Designing a minibinder against smoothelin-b-like

The target is smoothelin-b-like from Osteoglossocephalai, possibly a single domain of it: MEQNVDIQNFSSSWSDGLAFCALVHNFFPTAFDYSALQASERRNNFHTAFRVAEELADCPPLLDVDDLLRMEEPDWKCIYTYIQELYRCLVEKGLVKTKKSS

The starting binder has 85 residues: QLPPGRLRVFEIARYKDGKLYYRYFVMIEAKDPDAMTEDQKQLVLAMFQYVITGSEKDFEKGMKLLEKVLKNDPDLKKQYEKYFQ

Backbone model:
Amino acid sequence: MEQNVDIQNFSSSWSDGLAFCALVHNFFPTAFDYSALQASERRNNFHTAFRVAEELADCPPLLDVDDLLRMEEPDWKCIYTYIQELYRCLVEKGLVKTKKSS
Amino acid sequence: QLPPGRLRVFEIARYKDGKLYYRYFVMIEAKDPDAMTEDQKQLVLAMFQYVITGSEKDFEKGMKLLEKVLKNDPDLKKQYEKYFQ
Repeated sequence: MEQNVDIQNFSSSWSDGLAFCALVHNFFPTAFDYSALQASERRNNFHTAFRVAEELADCPPLLDVDDLLRMEEPDWKCIYTYIQELYRCLVEKGLVKTKKSS
Repeated sequence: QLPPGRLRVFEIARYKDGKLYYRYFVMIEAKDPDAMTEDQKQLVLAMFQYVITGSEKDFEKGMKLLEKVLKNDPDLKKQYEKYFQ
């Protein structure tokens, strides 16, 4: 729900992995139990989100989990690039529709 | 050879009280994220927040940011208008 994730930037807001999980869970609500996740379990959170996105949306795991864990703040360009790819994959799967332009 | 920034309008299905309805939300696709303005970044963030929460408050914030972005960028405004004409 809205109290669990507050996305304020493309860097530190994504550092515990919960924002990735929340985004993916929105499209695959039965893939995992979001309410059971803990912010402190960063490796599990990243792995869960990226695994589900790859398995169910065919989104390649562009971000290296070990690199994310090593950084205090993720590189915002890398985060943004991954999210764009995720949305492209969701559109290709028919889970998000683009509005046709005139 | 894609331009640095491209406005995309997405349709997302929502449920409230068992009724299906649709919202249009906006993303800026950027091959080079360094070309994005701060307002464009804030727009995309507000739209993601809405996707996650489903909150109409978050949607309204995103729509106000969209208005600001389009006012200051005639090319993006032209792209946006094509989705509705």

The site includes the target's helical residues Leu23, Asn26, Phe27, Trp76, Lys77, Tyr80, Gln84 and Tyr87, an N-terminal loop around Ile7 and Phe10, and a lysine-rich tail from Val96 to Ser102. All structures and outcomes here are computed, and none has been tested experimentally. Substitutions are always in the binder, and each variant is compared with the template, the best design so far.

1. Glu11, in the first strand, pairs its backbone with target Lys97 and rests against it. Lys82, in the third helix, makes backbone hydrogen bonds with target Ser102. How does Glu11Asp + Lys82His affect binding? Hardly at all, in the prediction, so the template stays. Asp11 keeps the pairing, which probably tolerates a shorter side chain, while His82 exchanges its bonds for contact with target Ser101.

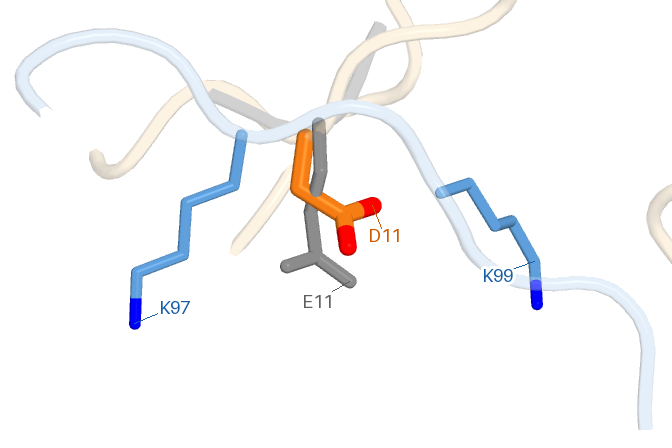
Glu11Asp beside target Lys97 and Lys99, with the old side chain gray, the new one orange and target residues blue. Dashes in these pictures mark polar contacts in a single prediction; the text counts only contacts that most of the models share.

2. Loop residue Pro33 nestles against target Trp76, Lys77 and Tyr80, and Val51 in the first helix touches target Phe27. Does Pro33Phe + Val51His retain less affinity than the template? Yes, far less is predicted. The model cannot place this variant reliably, so its contacts are unknown. Losing proline's rigidity or putting a polar ring against target Phe27 could each be responsible.

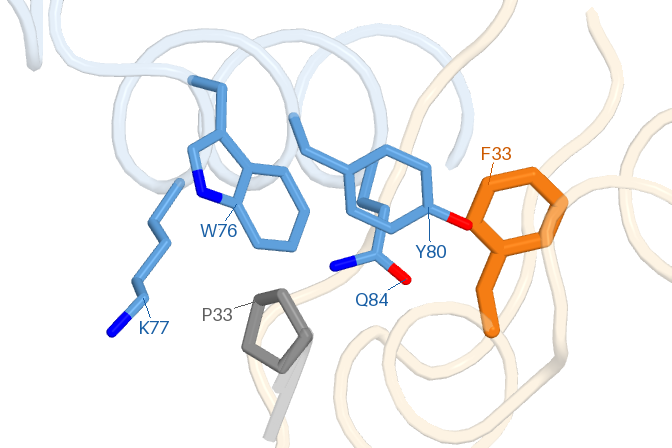
Pro33Phe laid onto the template's pose, with target Trp76, Lys77, Tyr80 and Gln84.

3. Phe25, in the second strand, touches target Tyr87. Phe48, in the first helix, lies against target Phe10, Leu23, Ile83 and Tyr87. Is Phe25His + Phe48Thr better, worse or a tie? Better, by prediction, and it becomes the template. His25 has no stable partner, but Thr48 meets target Ile7, Trp14 and Leu23, and binder Met27 reaches target Tyr87. A smaller residue at 48 may let the helix settle closer.

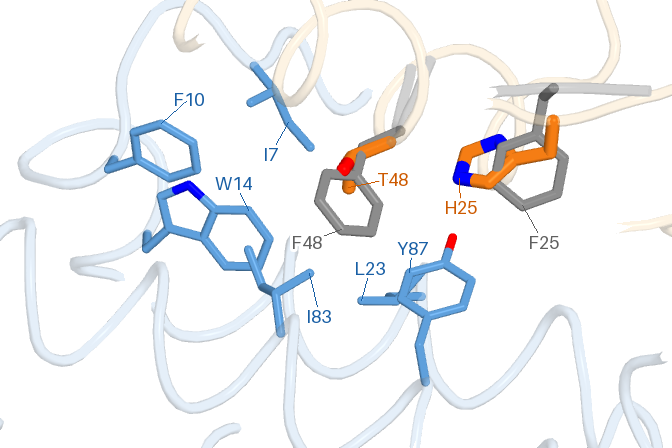
Phe48Thr and Phe25His with target Ile7, Phe10, Trp14, Leu23, Ile83 and Tyr87.

4. Loop residue Pro4 has no lasting target contact, while binder Phe10, in the first strand, touches target Tyr87, Val91, Val96 and Thr98. After Pro4Lys + Phe10Leu, how well does the design bind? Probably about as well, the model says, and the template stands. Lys4 finds no partner either. Leu10 loses only target Val91, so a smaller hydrophobic residue seems adequate.

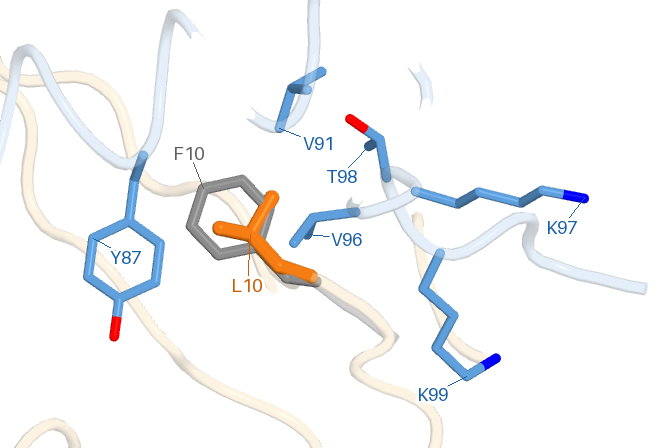
Phe10Leu near target Tyr87, Val91, Val96 and Thr98.

5. In the first helix, Lys41 lies against target Phe10 and Trp76, and Val51 against target Leu23, Asn26 and Phe27. Would you keep or drop Lys41Thr + Val51Ile? Either would do, since predicted binding barely shifts; the template is unchanged. Ile51 keeps valine's partners, as similar chemistry would suggest. Thr41 only grazes target Phe10, hinting that lysine's contacts are dispensable.

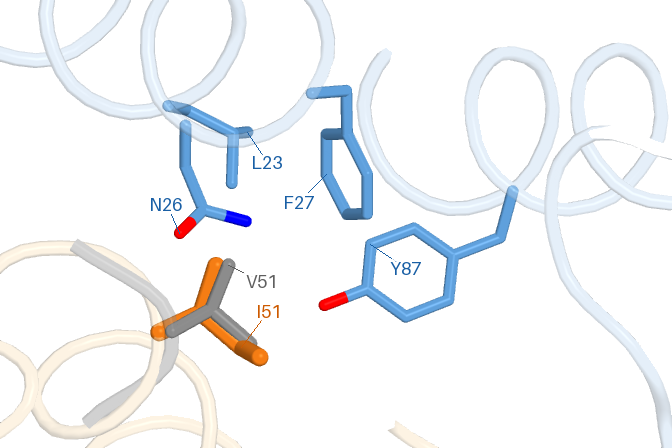
Val51Ile with target Leu23, Asn26, Phe27 and Tyr87.

6. Neither His25 nor Gly62, in the second helix, holds a steady target contact. Should someone ordering His25Phe + Gly62Ala expect better or worse binding? Better: computed binding improves, and this is the new template. The restored Phe25 touches target Tyr87 and Val96, and binder Thr48 now hydrogen-bonds to that tyrosine. Phenylalanine plausibly suits this hydrophobic patch and alanine may steady its helix, but their contributions cannot be separated.

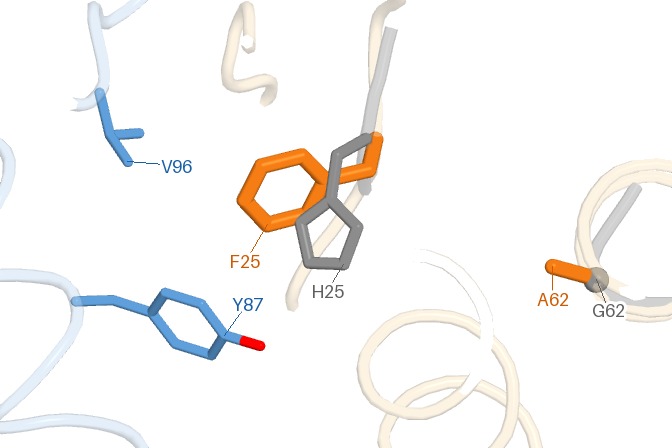
His25Phe and Gly62Ala, with target Tyr87 and Val96.

7. In the second strand, Ile28 makes a backbone hydrogen bond to target Tyr80, and Glu29 brushes target Tyr80 and Gln84. How does Ile28Trp + Glu29Phe affect binding? Negatively, in the prediction, so both are discarded. Trp28 keeps the bond and Phe29 rests on target Gln84. The contacts do not explain the decline, though adjacent bulky rings might strain the binder.

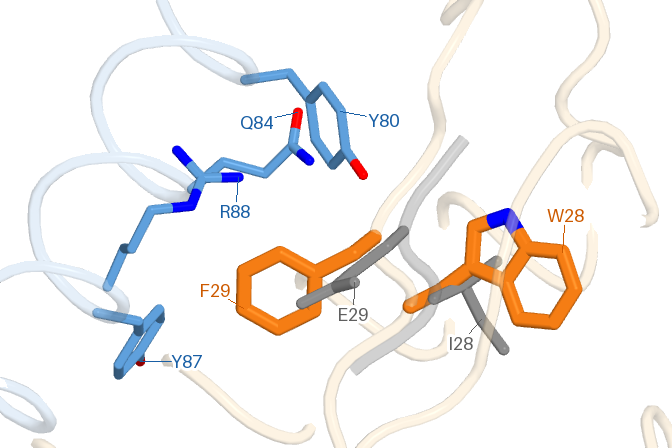
Glu29Phe and Ile28Trp with target Tyr80, Gln84, Tyr87 and Arg88.

8. Loop residue Gly5 has no regular target partner, and binder Phe10 now touches target Val91, Val96 and Thr98. Does Gly5Leu + Phe10Leu retain less affinity than the template? No, it is predicted to hold more, and becomes the template. Leu5 makes no steady contact and Leu10 keeps target Val96 and Thr98, while binder Met27 gains target Tyr80 and Gln84 and Glu29 meets that glutamine. Since Phe10Leu tied in variant 4, the gain may depend on Leu5 restricting the loop, or on the changed background.

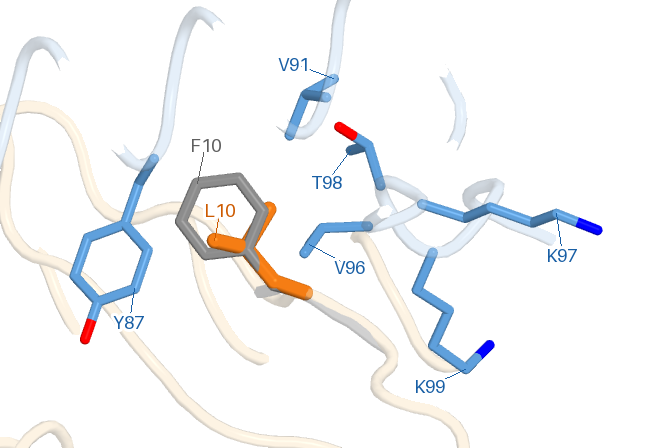
Phe10Leu beside target Val91, Val96, Lys97 and Thr98.

9. Lys41 still touches target Phe10 and Trp76, while Ile52, farther along the helix, contacts target Val5, Ile7, Ala22 and Leu23. Is Lys41Glu + Ile52Thr better, worse or a tie? A predicted tie, which leaves the template in place. Glu41 keeps both partners, suggesting that charge matters little there. Thr52 loses only target Ile7, perhaps because its branched shape resembles isoleucine's.

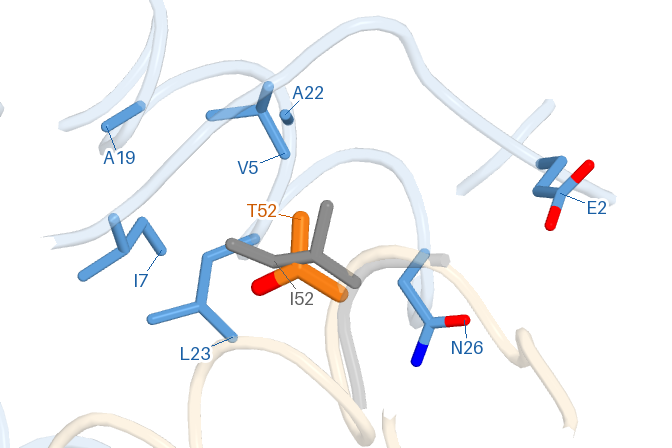
Ile52Thr among target Val5, Ile7, Ala22 and Leu23.

10. Gln49, in the first helix, hydrogen-bonds to the backbone of target Val5 and Ile7. Phe84, in the third helix, leans on target Lys99. After Gln49Met + Phe84Leu, how well does the design bind? Probably less well, according to the model, so neither is kept. Met49 touches target Val5, Asp6 and Ile7 but cannot replace the amide's hydrogen bonds, and Leu84 loses the lysine. Either loss could account for the result.

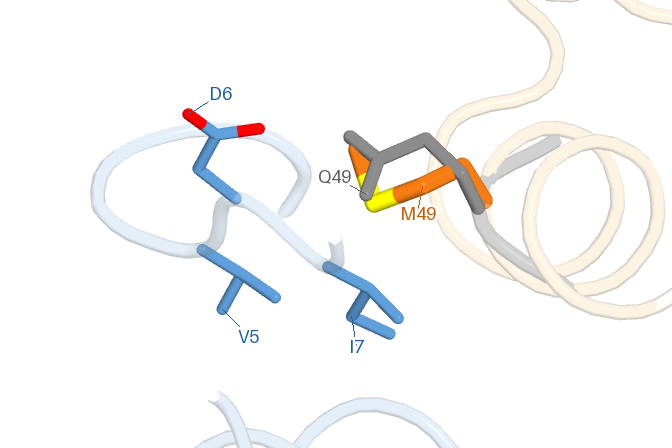
Gln49Met beside target Val5, Asp6 and Ile7.

11. Tyr24, in the second strand, and Phe84 both rest against target Lys99. Would you keep or drop Tyr24Ser + Phe84Tyr? It makes little difference to predicted binding, and the template remains. Ser24 loses the lysine, while Tyr84 holds it and binder Glu11 shifts onto it. An aromatic ring at 84 may be enough to support its long side chain.

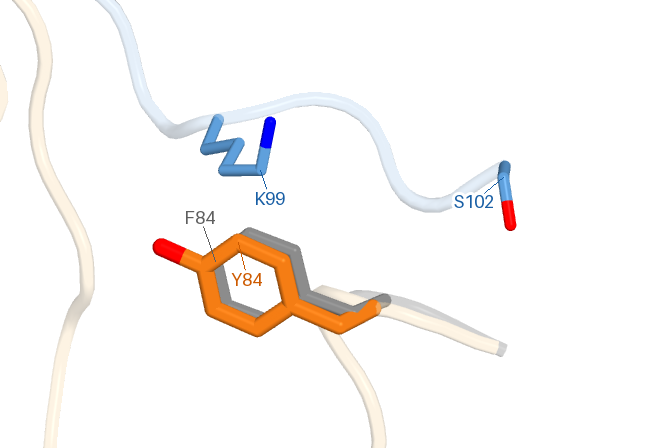
Phe84Tyr with target Lys99 and Ser102.

12. In the first helix, Val44 sits against target Phe10 and Tyr80, and Thr53 skims target Met1 and Glu2. Should someone ordering Val44Ile + Thr53Ile expect better or worse binding? Worse: computed binding drops, and the template stays. Ile44 keeps the same partners and Ile53 only grazes target Glu2 and Val5. Binder Thr48 loses its hydrogen bond to target Tyr87, and Met27 its contact there, so added bulk may displace the binder.

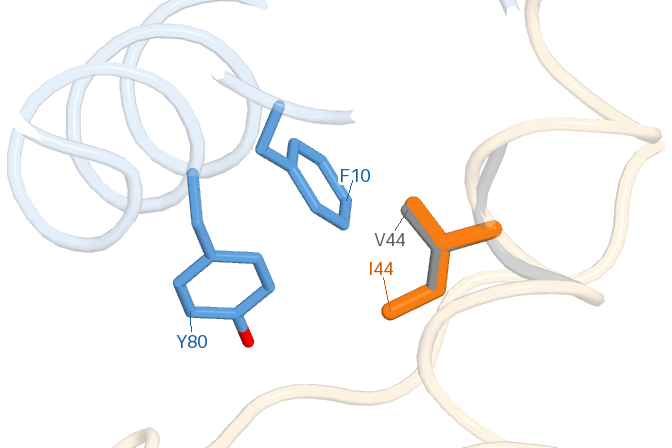
Val44Ile with target Phe10 and Tyr80.

13. Glu11 pairs with and lies against target Lys97, and Glu29 now rests on target Gln84. How does Glu11Lys + Glu29Asp affect binding? It is predicted to suffer, so neither carries forward. Lys11 keeps its contacts but brings positive charge to a lysine-rich tail. The shorter Asp29 scarcely reaches target Tyr80 and Gln84, and binder Met27 loses both. Repulsion and looser packing are each plausible causes.

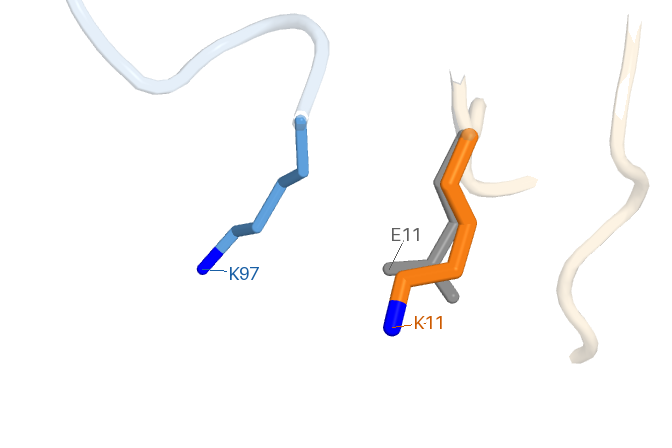
Glu11Lys beside target Lys97.

14. Gln1, at the binder's N-terminus, and Asp75, in the third helix, have no consistent target contacts. Does Gln1Asn + Asp75Glu retain less affinity than the template? No, about the same is predicted, and the template is kept. Neither new residue engages the target, and such conservative changes away from the interface probably matter little.

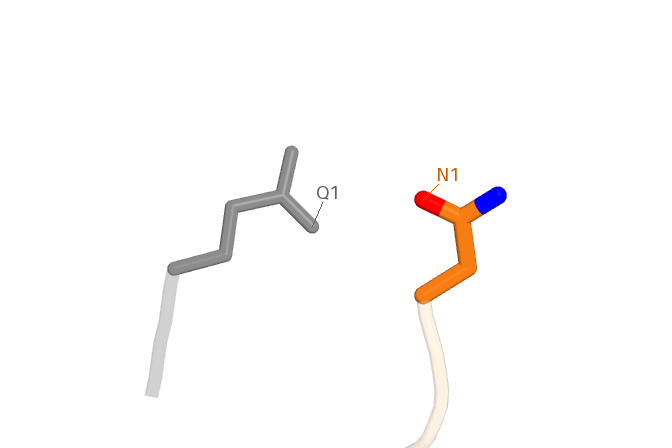
Gln1Asn with the old binder laid onto the new pose, and no target residue close enough to draw.

15. Leu10 touches target Val96 and Thr98, and Leu45, in the first helix, touches target Ile7, Asn9 and Phe10. Is Leu10Val + Leu45Ile better, worse or a tie? Far worse in the prediction, so it is set aside. Val10 loses target Thr98, Ile45 keeps its partners, and binder Met27 loses target Tyr80 and Gln84. Valine may be too short, or isoleucine's branching may distort the helix, though the contacts hardly explain so large a fall.

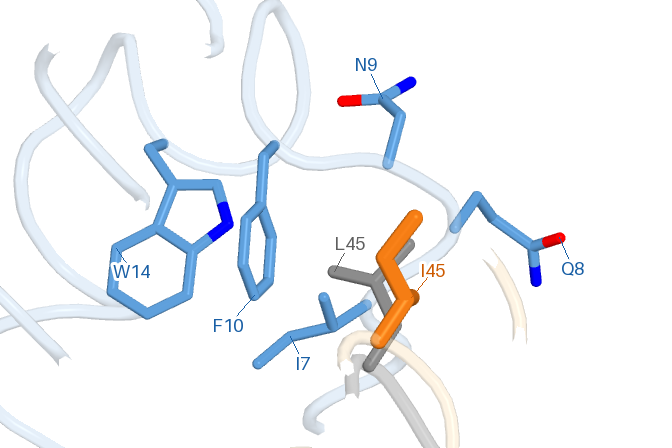
Leu45Ile with target Ile7, Gln8, Asn9, Phe10 and Trp14.

16. Ile12, in the first strand, touches target Phe27, and Lys41 touches target Phe10 and Trp76. After Ile12Pro + Lys41Tyr, how well does the design bind? Probably less well, by the model's estimate, so the template stands. Pro12 adds target Val96, while Tyr41 adds target Asn9 and a hydrogen bond to target Phe10's backbone. However, binder Ala30 loses target Tyr80. Proline lacks a backbone NH and may disrupt the strand, although tyrosine's bulk could also be responsible.

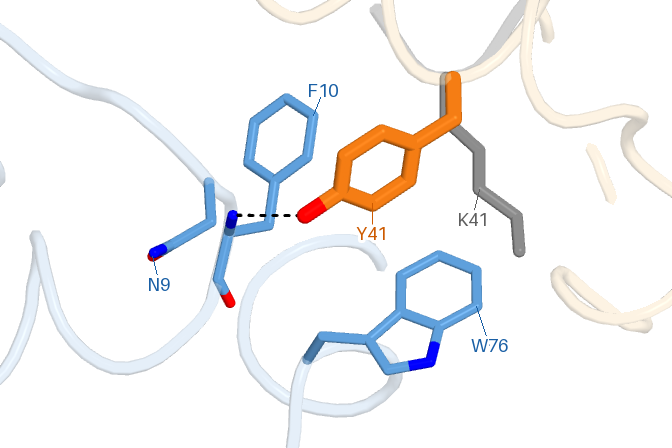
Lys41Tyr with target Asn9, Phe10 and Trp76.

The best design overall is variant 8, which carries Gly5Leu + Phe10Leu + Phe48Thr + Gly62Ala. It has a confidently modelled interface and is predicted to bind far better than the start: QLPPLRLRVLEIARYKDGKLYYRYFVMIEAKDPDAMTEDQKQLVLAMTQYVITGSEKDFEKAMKLLEKVLKNDPDLKKQYEKYFQ

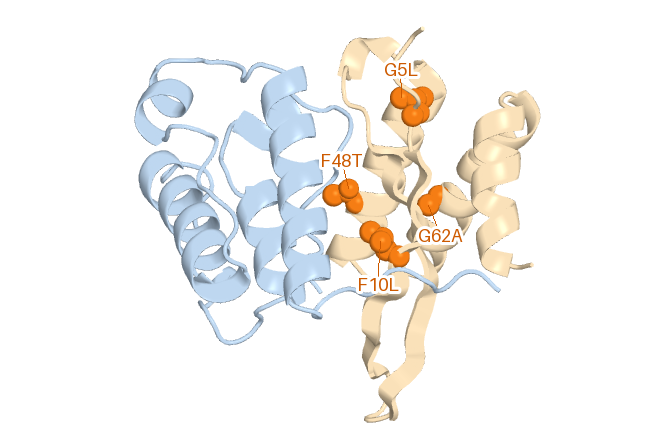
The whole final complex, with the target pale blue, the binder pale orange and side chains that differ from the start as orange spheres.

The predictions favor a binder whose Val9 and Glu11 pair backbones with target Lys99 and Lys97, with an acidic residue at 11, leucine or phenylalanine at 10 and an aromatic ring at 84. They favor Phe25 and Met27 against target Tyr87, with Glu29 and a compact Pro33 along the target's surface from Trp76 to Gln84. In the first helix, they favor hydrophobic Val44, Leu45 and valine or isoleucine at 51, a small Thr48 able to hydrogen-bond to target Tyr87, and Gln49's amide for the target's N-terminal backbone. Leu5 and Ala62 may help indirectly, while position 41 accepts lysine, glutamate or threonine.

Because substitutions came in pairs, individual blame is uncertain. The largest predicted losses argue against Pro33Phe + Val51His and Leu10Val + Leu45Ile. Lesser ones caution against proline at 12, positive charge at 11, bulky rings at 28 and 29, extra bulk at 44 and 53, and giving up Gln49's hydrogen bonds.